User: The target is a bacterial protein with an HNH endonuclease motif, possibly just one domain, and the binder is a nanobody.

Target: MPRKHNTDANGSEWTEITKLEIWYKAQPISGRPSNLWRRDCCGFAIRYTDFGNRDSMYGWEIDHIYPVAKGGNDNPRNLQPLNWKNNAQKGDSLTWNCPK

Starting nanobody: EVQLVESGGGLVQPGGSLRLSCAASGSLFGINAMAWYRQAPGKGRELVAGIFSNGQIPYADSVKGRFTISRDNAKNTLYLQMNSLRPEDTAVYYCAFLQLNRVTGRNTEYWGQGTLVTVSS

Predicted structure:
């Protein structure tokens, strides 16, 4: 079976520490609490409490920059926070860029 | 496998200080994040402070300026210096370590059993 989205390299749920570490890689938003609101690398807003929530416009997921399907692992350097819309567009692509 | 043992908790008056220690033992290769959490009675567990692999050291807003997280790599020990303690800091404090397994590429989260801090007049 394909690995479920928003899971670690072994298909398990992300640990609490990993979720926090990767959240703090996102860009803070001036004037907003940085523990609750940030922007992904494409400038899309994300809300901490909407982790894994694809029903929210602010839902976000942890993305493997080098995809697991292509040998990527869970080293934090290989992980980034993405709004779920950007993560869905990226998929397993090695050449994905932020939407214009 | 990693084992974590917290110490340094106790009863202290408001305004007082405590220093918590978290001693780590076992197979410590690949530790890439360390954190202190706390849980007050009837409440959820919350991050107090962390040392993350990218060098960031976030603190909960409620403890900024009063608490300092640090580590001693030679002793494999994580510390939390808690100053200007308030009754609302009363909680069980847990340390947690995240380890990257280089063979499987998976992170594993380890927790201590906790140490109680009581801030009471």
């Amino acid at each position: 079976m394909p690995r479920k989205h928003n899971t670690d390299a072994n298909g398990s749920e992300w640990t609490e520490i990993t979720k926090l570490e990767i959240w703090y890689k996102a860009q803070p938003i001036s004037g907003r609490p940085s523990n609750l609101w940030r922007r992904d690398c494409c400038g899309f807003a994300i809300r901490y409490t909407d982790f894994g929530n694809r029903d929210s416009m602010y839902g976000w997921e942890i993305d493997h920059i080098y995809p697991v399907a292509k040998g990527g692992n869970d080293n934090p350097r290989n992980l980034q926070p993405l709004n779920w819309k950007n993560n869905a567009q990226k998929g397993d692509s090695l050449t994905w860029n932020c939407p214009k | 496998e990693v084992q974590l043992v917290e110490s340094g908790g106790g009863l202290v008056q408001p305004g007082g200080s405590l220093r918590l220690s978290c001693a780590a033992s076992g197979s410590l290769f690949g530790i890439n994040a360390m954190a202190w959490y706390r849980q007050a009675p009837g409440k959820g567990r919350e991050l107090v402070a962390g040392i993350f692999s990218n060098g960031q050291i976030p603190y909960a807003d409620s403890v900024k300026g009063r608490f300092t997280i640090s580590r001693d790599n030679a002793k494999n020990t994580l510390y939390l210096q808690m100053n200007s303690l308030r009754p609302e800091d009363t909680a069980v404090y847990y340390c947690a370590f995240l380890q990257l397994n280089r063979v499987t590429g998976r992170n594993t989260e380890y927790w201590g059993q906790g140490t109680l801090v009581t801030v009471s007049s």

Where is the site?

Reply: It covers a target helix bearing Ile17, Thr18, Leu20, Glu21 and Tyr24, plus nearby Thr15 and the stretch from Asn73 to Pro76. Numbering is sequential along each chain, not an antibody scheme. All structures and binding effects here are computed, not observed.

User: What do the nanobody mutations Ala33 to Leu and Phe52 to Arg do to affinity?

Reply: They reduce predicted affinity. Ala33 grazes target Ile17 and Glu21, while Phe52 packs against Leu20, Glu21 and Tyr24. Added bulk and charge may suit this partly greasy patch poorly, but the candidate has no reliable pose.

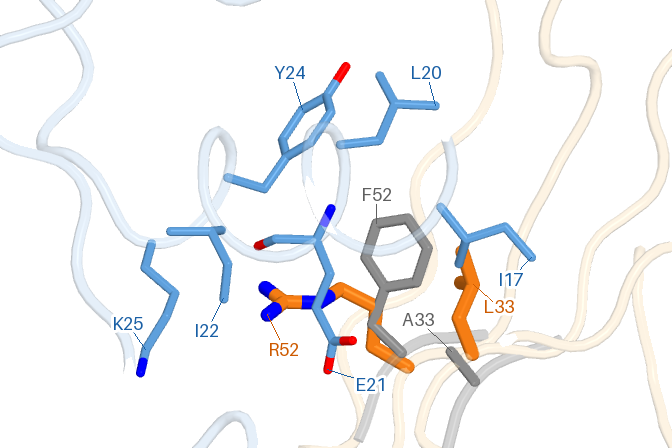
Ala33 to Leu and Phe52 to Arg, overlaid on the earlier pose near target Ile17, Glu21 and Tyr24, with old side chains gray, new ones orange and target residues blue. Here and below, any dashes link polar atoms that lie close in one sampled model; the discussion ignores those that don't recur across predictions.

User: Would Ser53 to Val with Pro58 to Gly hurt binding?

Reply: Yes, it's predicted to hurt. Valine lacks the hydroxyl that Ser53 offers target Glu21, and glycine lacks the ring resting on Tyr24. Either could matter; the new pose is uncertain.

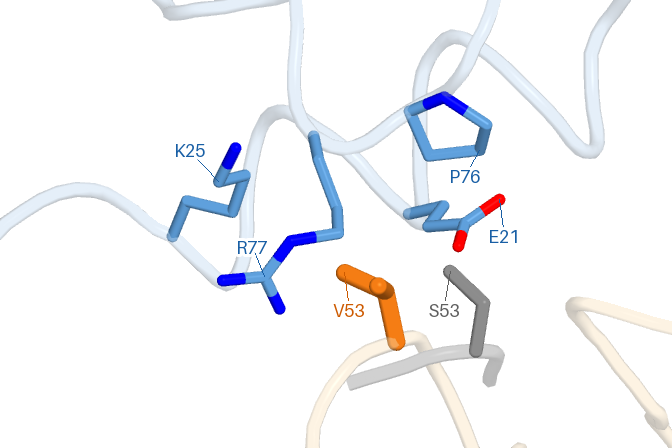
Ser53 to Val near target Glu21 and Pro76.

User: What's the outcome of Gln56 to Trp, Arg106 to Thr and Asn107 to Lys?

Reply: A predicted reduction. Gln56 and Asn107 hydrogen-bond to the backbone of target Tyr24 and Asp74 respectively, and Arg106 touches Asn10. With no dependable new pose, the cause stays open.

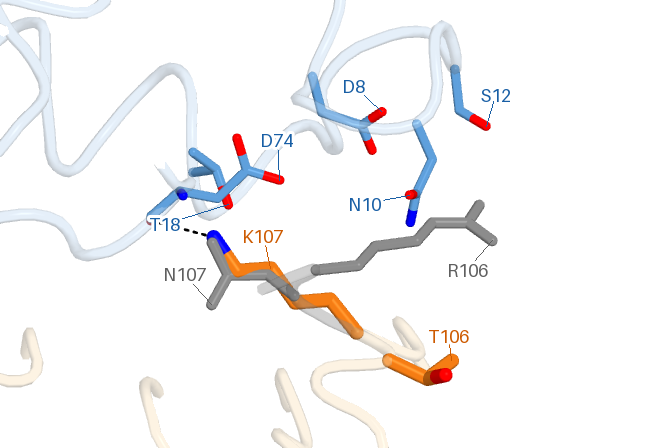
Arg106 to Thr and Asn107 to Lys near target Asn10 and Asp74.

User: What does Ser53 to His do alone?

Reply: It lowers predicted affinity. This CDR2 serine hydrogen-bonds to target Glu21 through both backbone and side chain. A ring may be too large there, though the candidate can't be placed confidently.

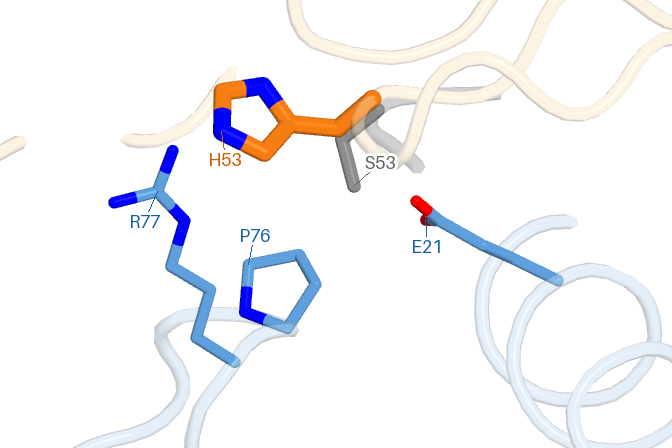
Ser53 to His near target Glu21.

User: Would Leu100 to Ser hurt?

Reply: No, it should help, making this the best design so far. In CDR3, Leu100 packs against target Asn75, while serine makes no lasting contact. A small polar group may suit that polar loop, but contacts alone don't explain the gain.

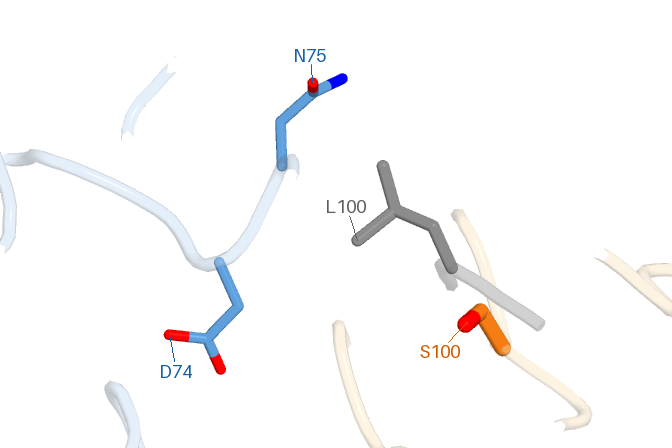
Leu100 to Ser near target Asp74 and Asn75.

User: What comes of Pro58 to Gly, Ala96 to Leu and Gly105 to Arg?

Reply: A large predicted reduction. Pro58 rests on target Tyr24, Ala96 meets Ile17, and Gly105 skims Asp74. Lost packing or crowding could be responsible, but no trustworthy pose emerges.

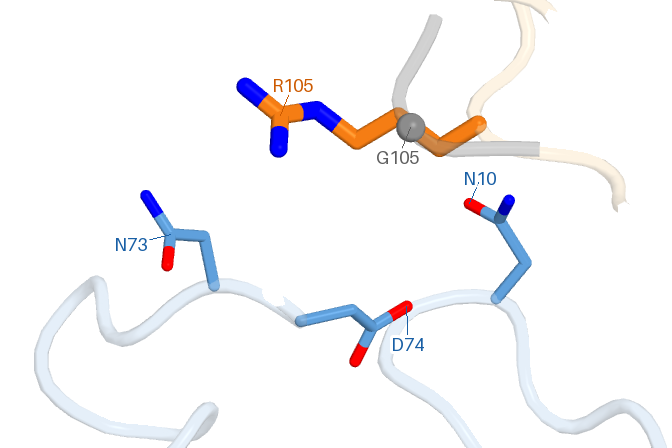
Gly105 to Arg near target Asn73 and Asp74.

User: How do Ser53 to Pro, Gln56 to Phe and Ala96 to Thr affect affinity?

Reply: They sharply reduce it in the prediction, leaving the pose unresolved. Gln56 only brushes the target helix here, and Ala96 touches Ile17. Proline has neither serine's hydroxyl nor its backbone NH to offer Glu21, which may contribute.

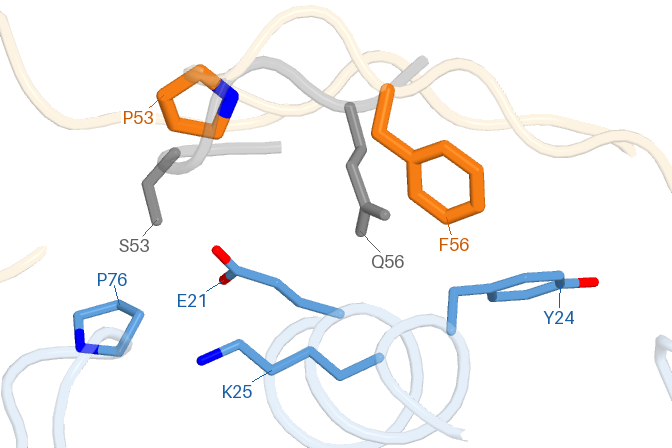
Ser53 to Pro and Gln56 to Phe near target Glu21 and Tyr24.

User: Would Asn32 to Arg, Phe52 to Leu and Asn107 to Arg hurt?

Reply: No, they should help greatly, and this becomes the best design so far. Asn107 is by now barely in contact, whereas Arg107 packs against target Thr18 and hydrogen-bonds to it and to Asp74's backbone. Leu52 keeps Leu20 and Glu21 but loses Tyr24, and position 32 has no stable contact either way. Arginine's reach plausibly helps, though the mutations aren't separated.

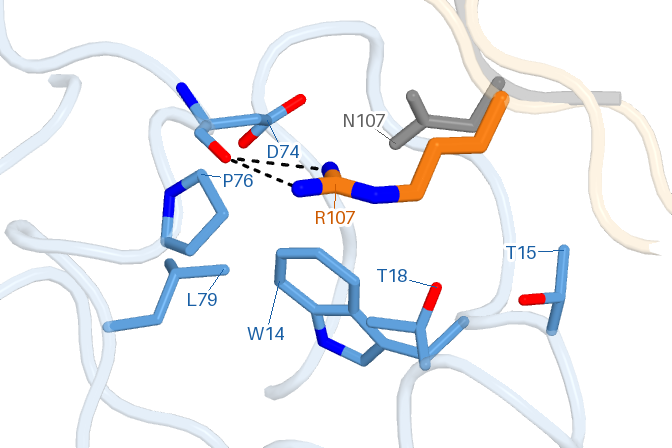
Asn107 to Arg near target Thr18 and Asp74.

User: What's the outcome of Arg32 to Leu, Leu52 to Phe and Pro58 to Ser?

Reply: A steep predicted drop, with no credible pose. Arg32 has no firm contact to lose, but Leu52 packs on target Leu20 and Glu21, and Pro58 on Tyr24. Phenylalanine fits the starting design, so losing proline is a suspect.

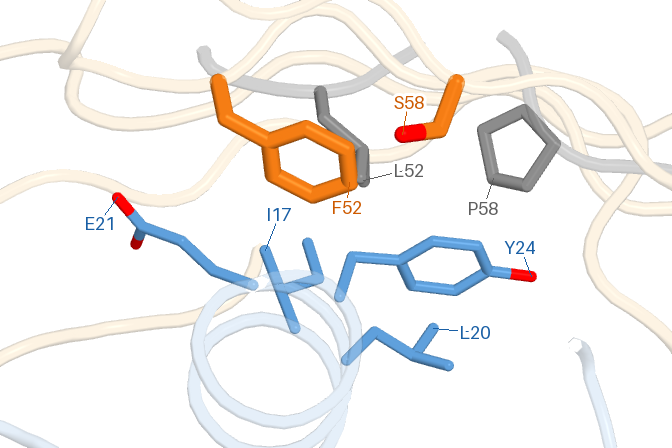
Leu52 to Phe and Pro58 to Ser near target Leu20 and Tyr24.

User: What do Ala33 to Trp and Ser53 to Tyr do to affinity?

Reply: They reduce modelled affinity. Trp33 packs against target Ile17 and Leu20, outreaching alanine, while Tyr53 trades hydrogen bonds to Glu21 for packing. Nanobody Leu52 loses Leu20 and Leu98 loses Thr15, suggesting the rings displace their neighbors.

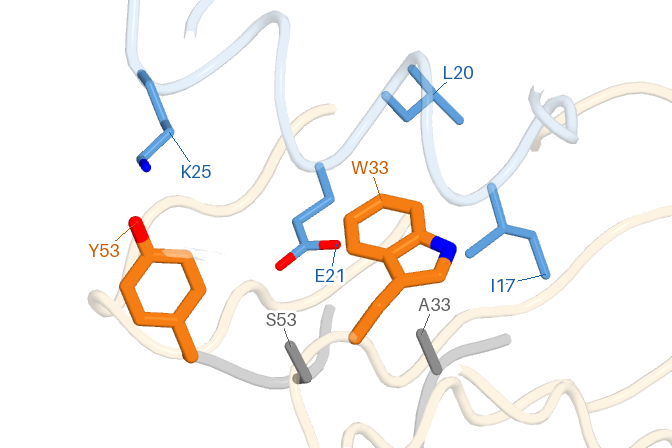
Ala33 to Trp and Ser53 to Tyr near target Ile17, Leu20 and Glu21.

User: Would Phe29 to Pro with Tyr59 to Ile hurt?

Reply: No, it's expected to help, giving the best design so far. Before and after, position 29 makes no steady contact and position 59 only grazes target Asn35. The effect may be indirect: nanobody Arg32 now meets Glu21 and Pro76, and Gln56 bonds to Tyr24's backbone, although Ser53 loses its bonds to Glu21.

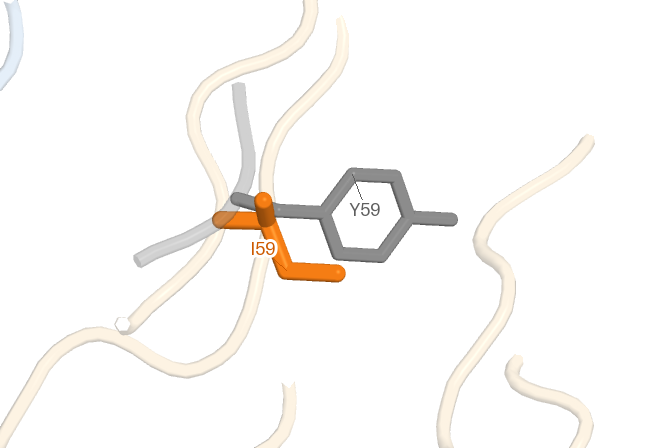
Tyr59 to Ile, with no target residue close enough to draw.

User: What results from Pro58 to Phe and Gly105 to Lys?

Reply: A large predicted loss. Pro58 nestles against target Leu20 and Tyr24, and Gly105 skirts the Asn73 to Asn75 loop. Larger residues could crowd either spot, but the new pose is too uncertain to tell.

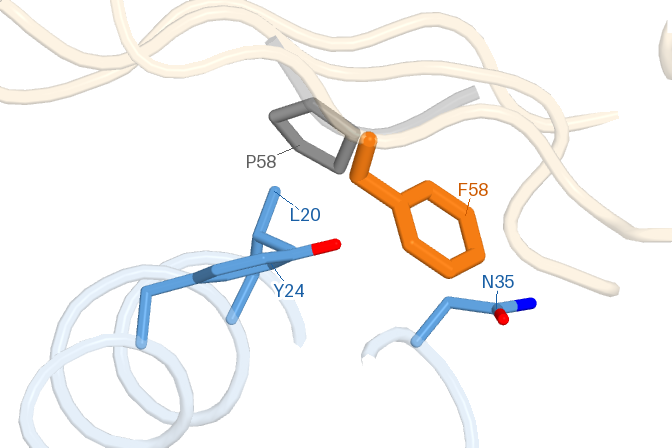
Pro58 to Phe near target Leu20 and Tyr24.

User: What do Pro58 to Lys and Arg107 to His do to affinity?

Reply: They cut predicted affinity heavily, with no reliable placement. Lysine puts charge where proline meets target Leu20 and Tyr24. Histidine, shorter and mostly neutral, probably can't match Arg107, which now forms a salt bridge with Glu21 besides bonding to Thr18 and Asp74.

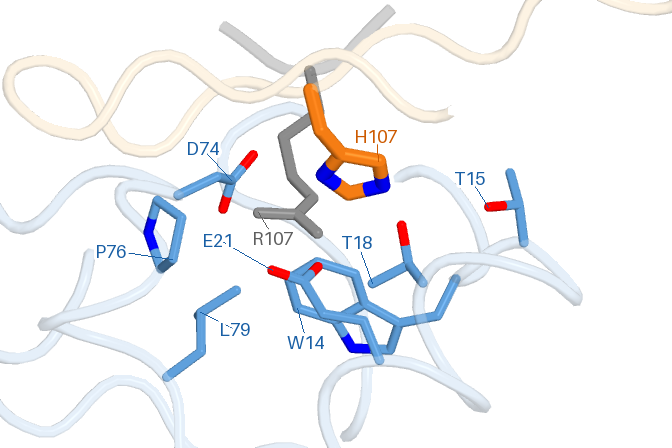
Arg107 to His, overlaid on the earlier pose near target Thr18, Glu21 and Asp74.

User: Would Arg107 to Phe alone hurt?

Reply: Yes, it's predicted to hurt badly. Phenylalanine packs against target Pro76 but forfeits the salt bridge and hydrogen bonds, and nanobody Arg32 loses its contacts too. Ser53 regains Glu21 without rescuing the candidate. This single mutation suggests that the spot wants a long, charged hydrogen-bond donor.

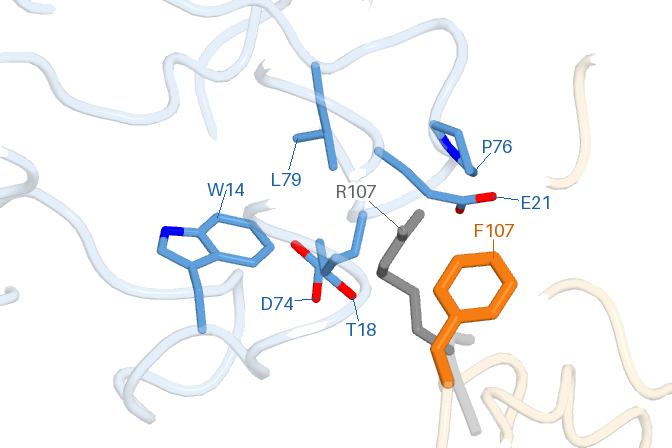
Arg107 to Phe near target Glu21, Asp74 and Pro76.

User: What's the outcome of Ala33 to Val, Leu52 to Ile and Asn54 to Asp?

Reply: A predicted improvement, and the best design so far. Val33 keeps alanine's contact with target Ile17 and adds Glu21. Ile52 retains Tyr24 but gives up Leu20, and position 54 still just brushes Tyr24. Valine may fill the space better, though no mutation can be credited alone.

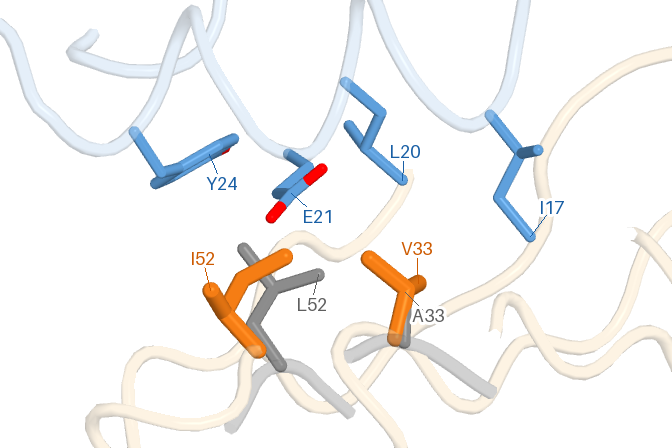
Ala33 to Val and Leu52 to Ile near target Ile17, Glu21 and Tyr24.

User: What do Ile59 to Val, Thr104 to Val and Glu109 to Met do to affinity?

Reply: They lower it in the prediction. Met109 still packs on target Thr15 and Ile17 but lacks glutamate's hydrogen bond to Thr15. Val104 loses threonine's backbone-mediated bond to Asn73, while position 59 still skims Asn35. The missing polar links are the likely cost.

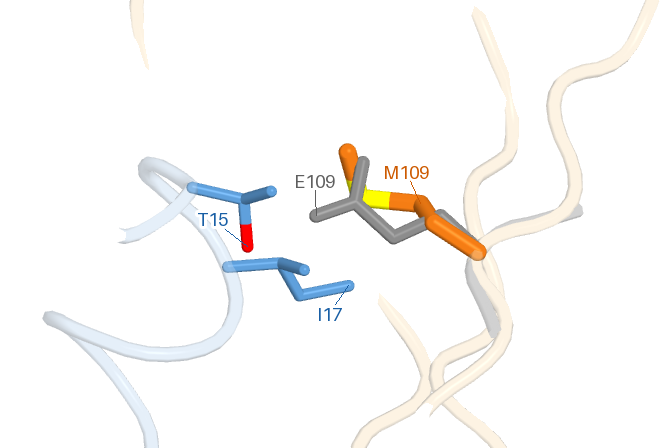
Glu109 to Met near target Thr15 and Ile17.

User: Would Pro58 to Asn with Arg107 to Leu hurt?

Reply: Yes, the expected harm is large. Asn58 keeps target Leu20 and Tyr24 and even hydrogen-bonds to Tyr24. Leu107 packs against Thr18 and Pro76 but loses arginine's polar bonds, and nanobody Ser100, Arg102 and Thr104 lose their hold around the Asn73 to Pro76 stretch. Arginine may help anchor CDR3.

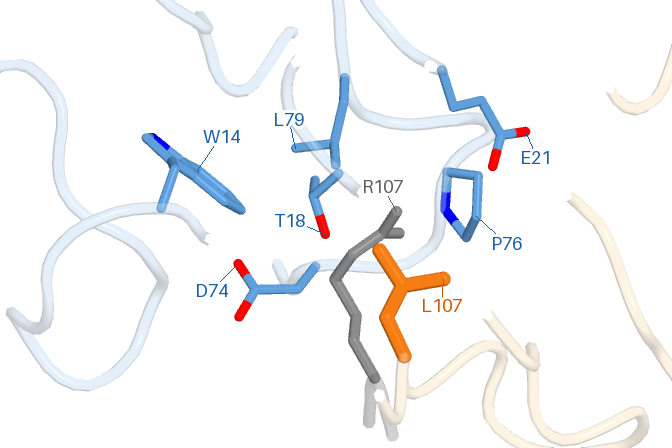
Arg107 to Leu near target Thr18, Asp74 and Pro76.

User: Which design is best overall?

Reply: The one carrying Pro29, Arg32, Val33, Ile52, Asp54, Ile59, Ser100 and Arg107. It is predicted to bind far better than the start, with a confidently modelled interface.

Final nanobody: EVQLVESGGGLVQPGGSLRLSCAASGSLPGIRVMAWYRQAPGKGRELVAGIISDGQIPIADSVKGRFTISRDNAKNTLYLQMNSLRPEDTAVYYCAFLQSNRVTGRRTEYWGQGTLVTVSS

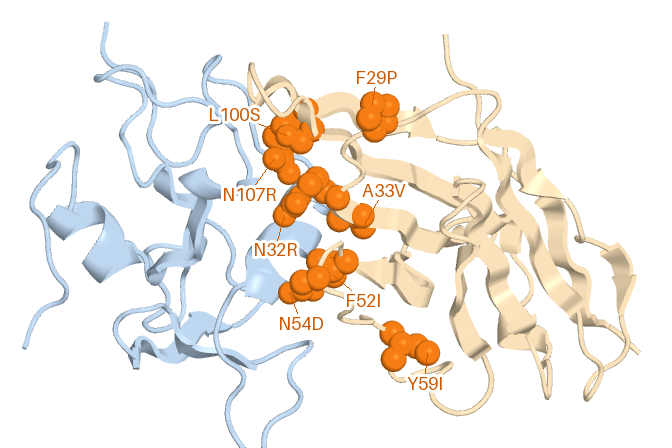
The final complex, with the target pale blue, the nanobody pale orange and side chains differing from the start as orange spheres.

User: What does this target want from a binder?

Reply: Most clearly, the predictions favor arginine at nanobody position 107, linking target Thr18, Glu21 and Asp74. Arg32 adds another salt bridge to Glu21. Over target Ile17, Leu20 and Tyr24, they favor modest nonpolar side chains: Val33, Leu47, Ile52, Pro58 and Leu98. Around that patch, they favor hydrogen bonding: Gln56 to Tyr24 and Arg38, Glu109 to Thr15, and the backbones of Arg102 and Thr104 to Asn75 and Asn73. Position 100 does better with serine than leucine.

They disfavor nonpolar residues at 107 and bulky rings at 53. Every candidate that enlarges position 33 beyond valine or replaces Pro58 also fares worse, though always alongside other mutations, so those warnings are less certain.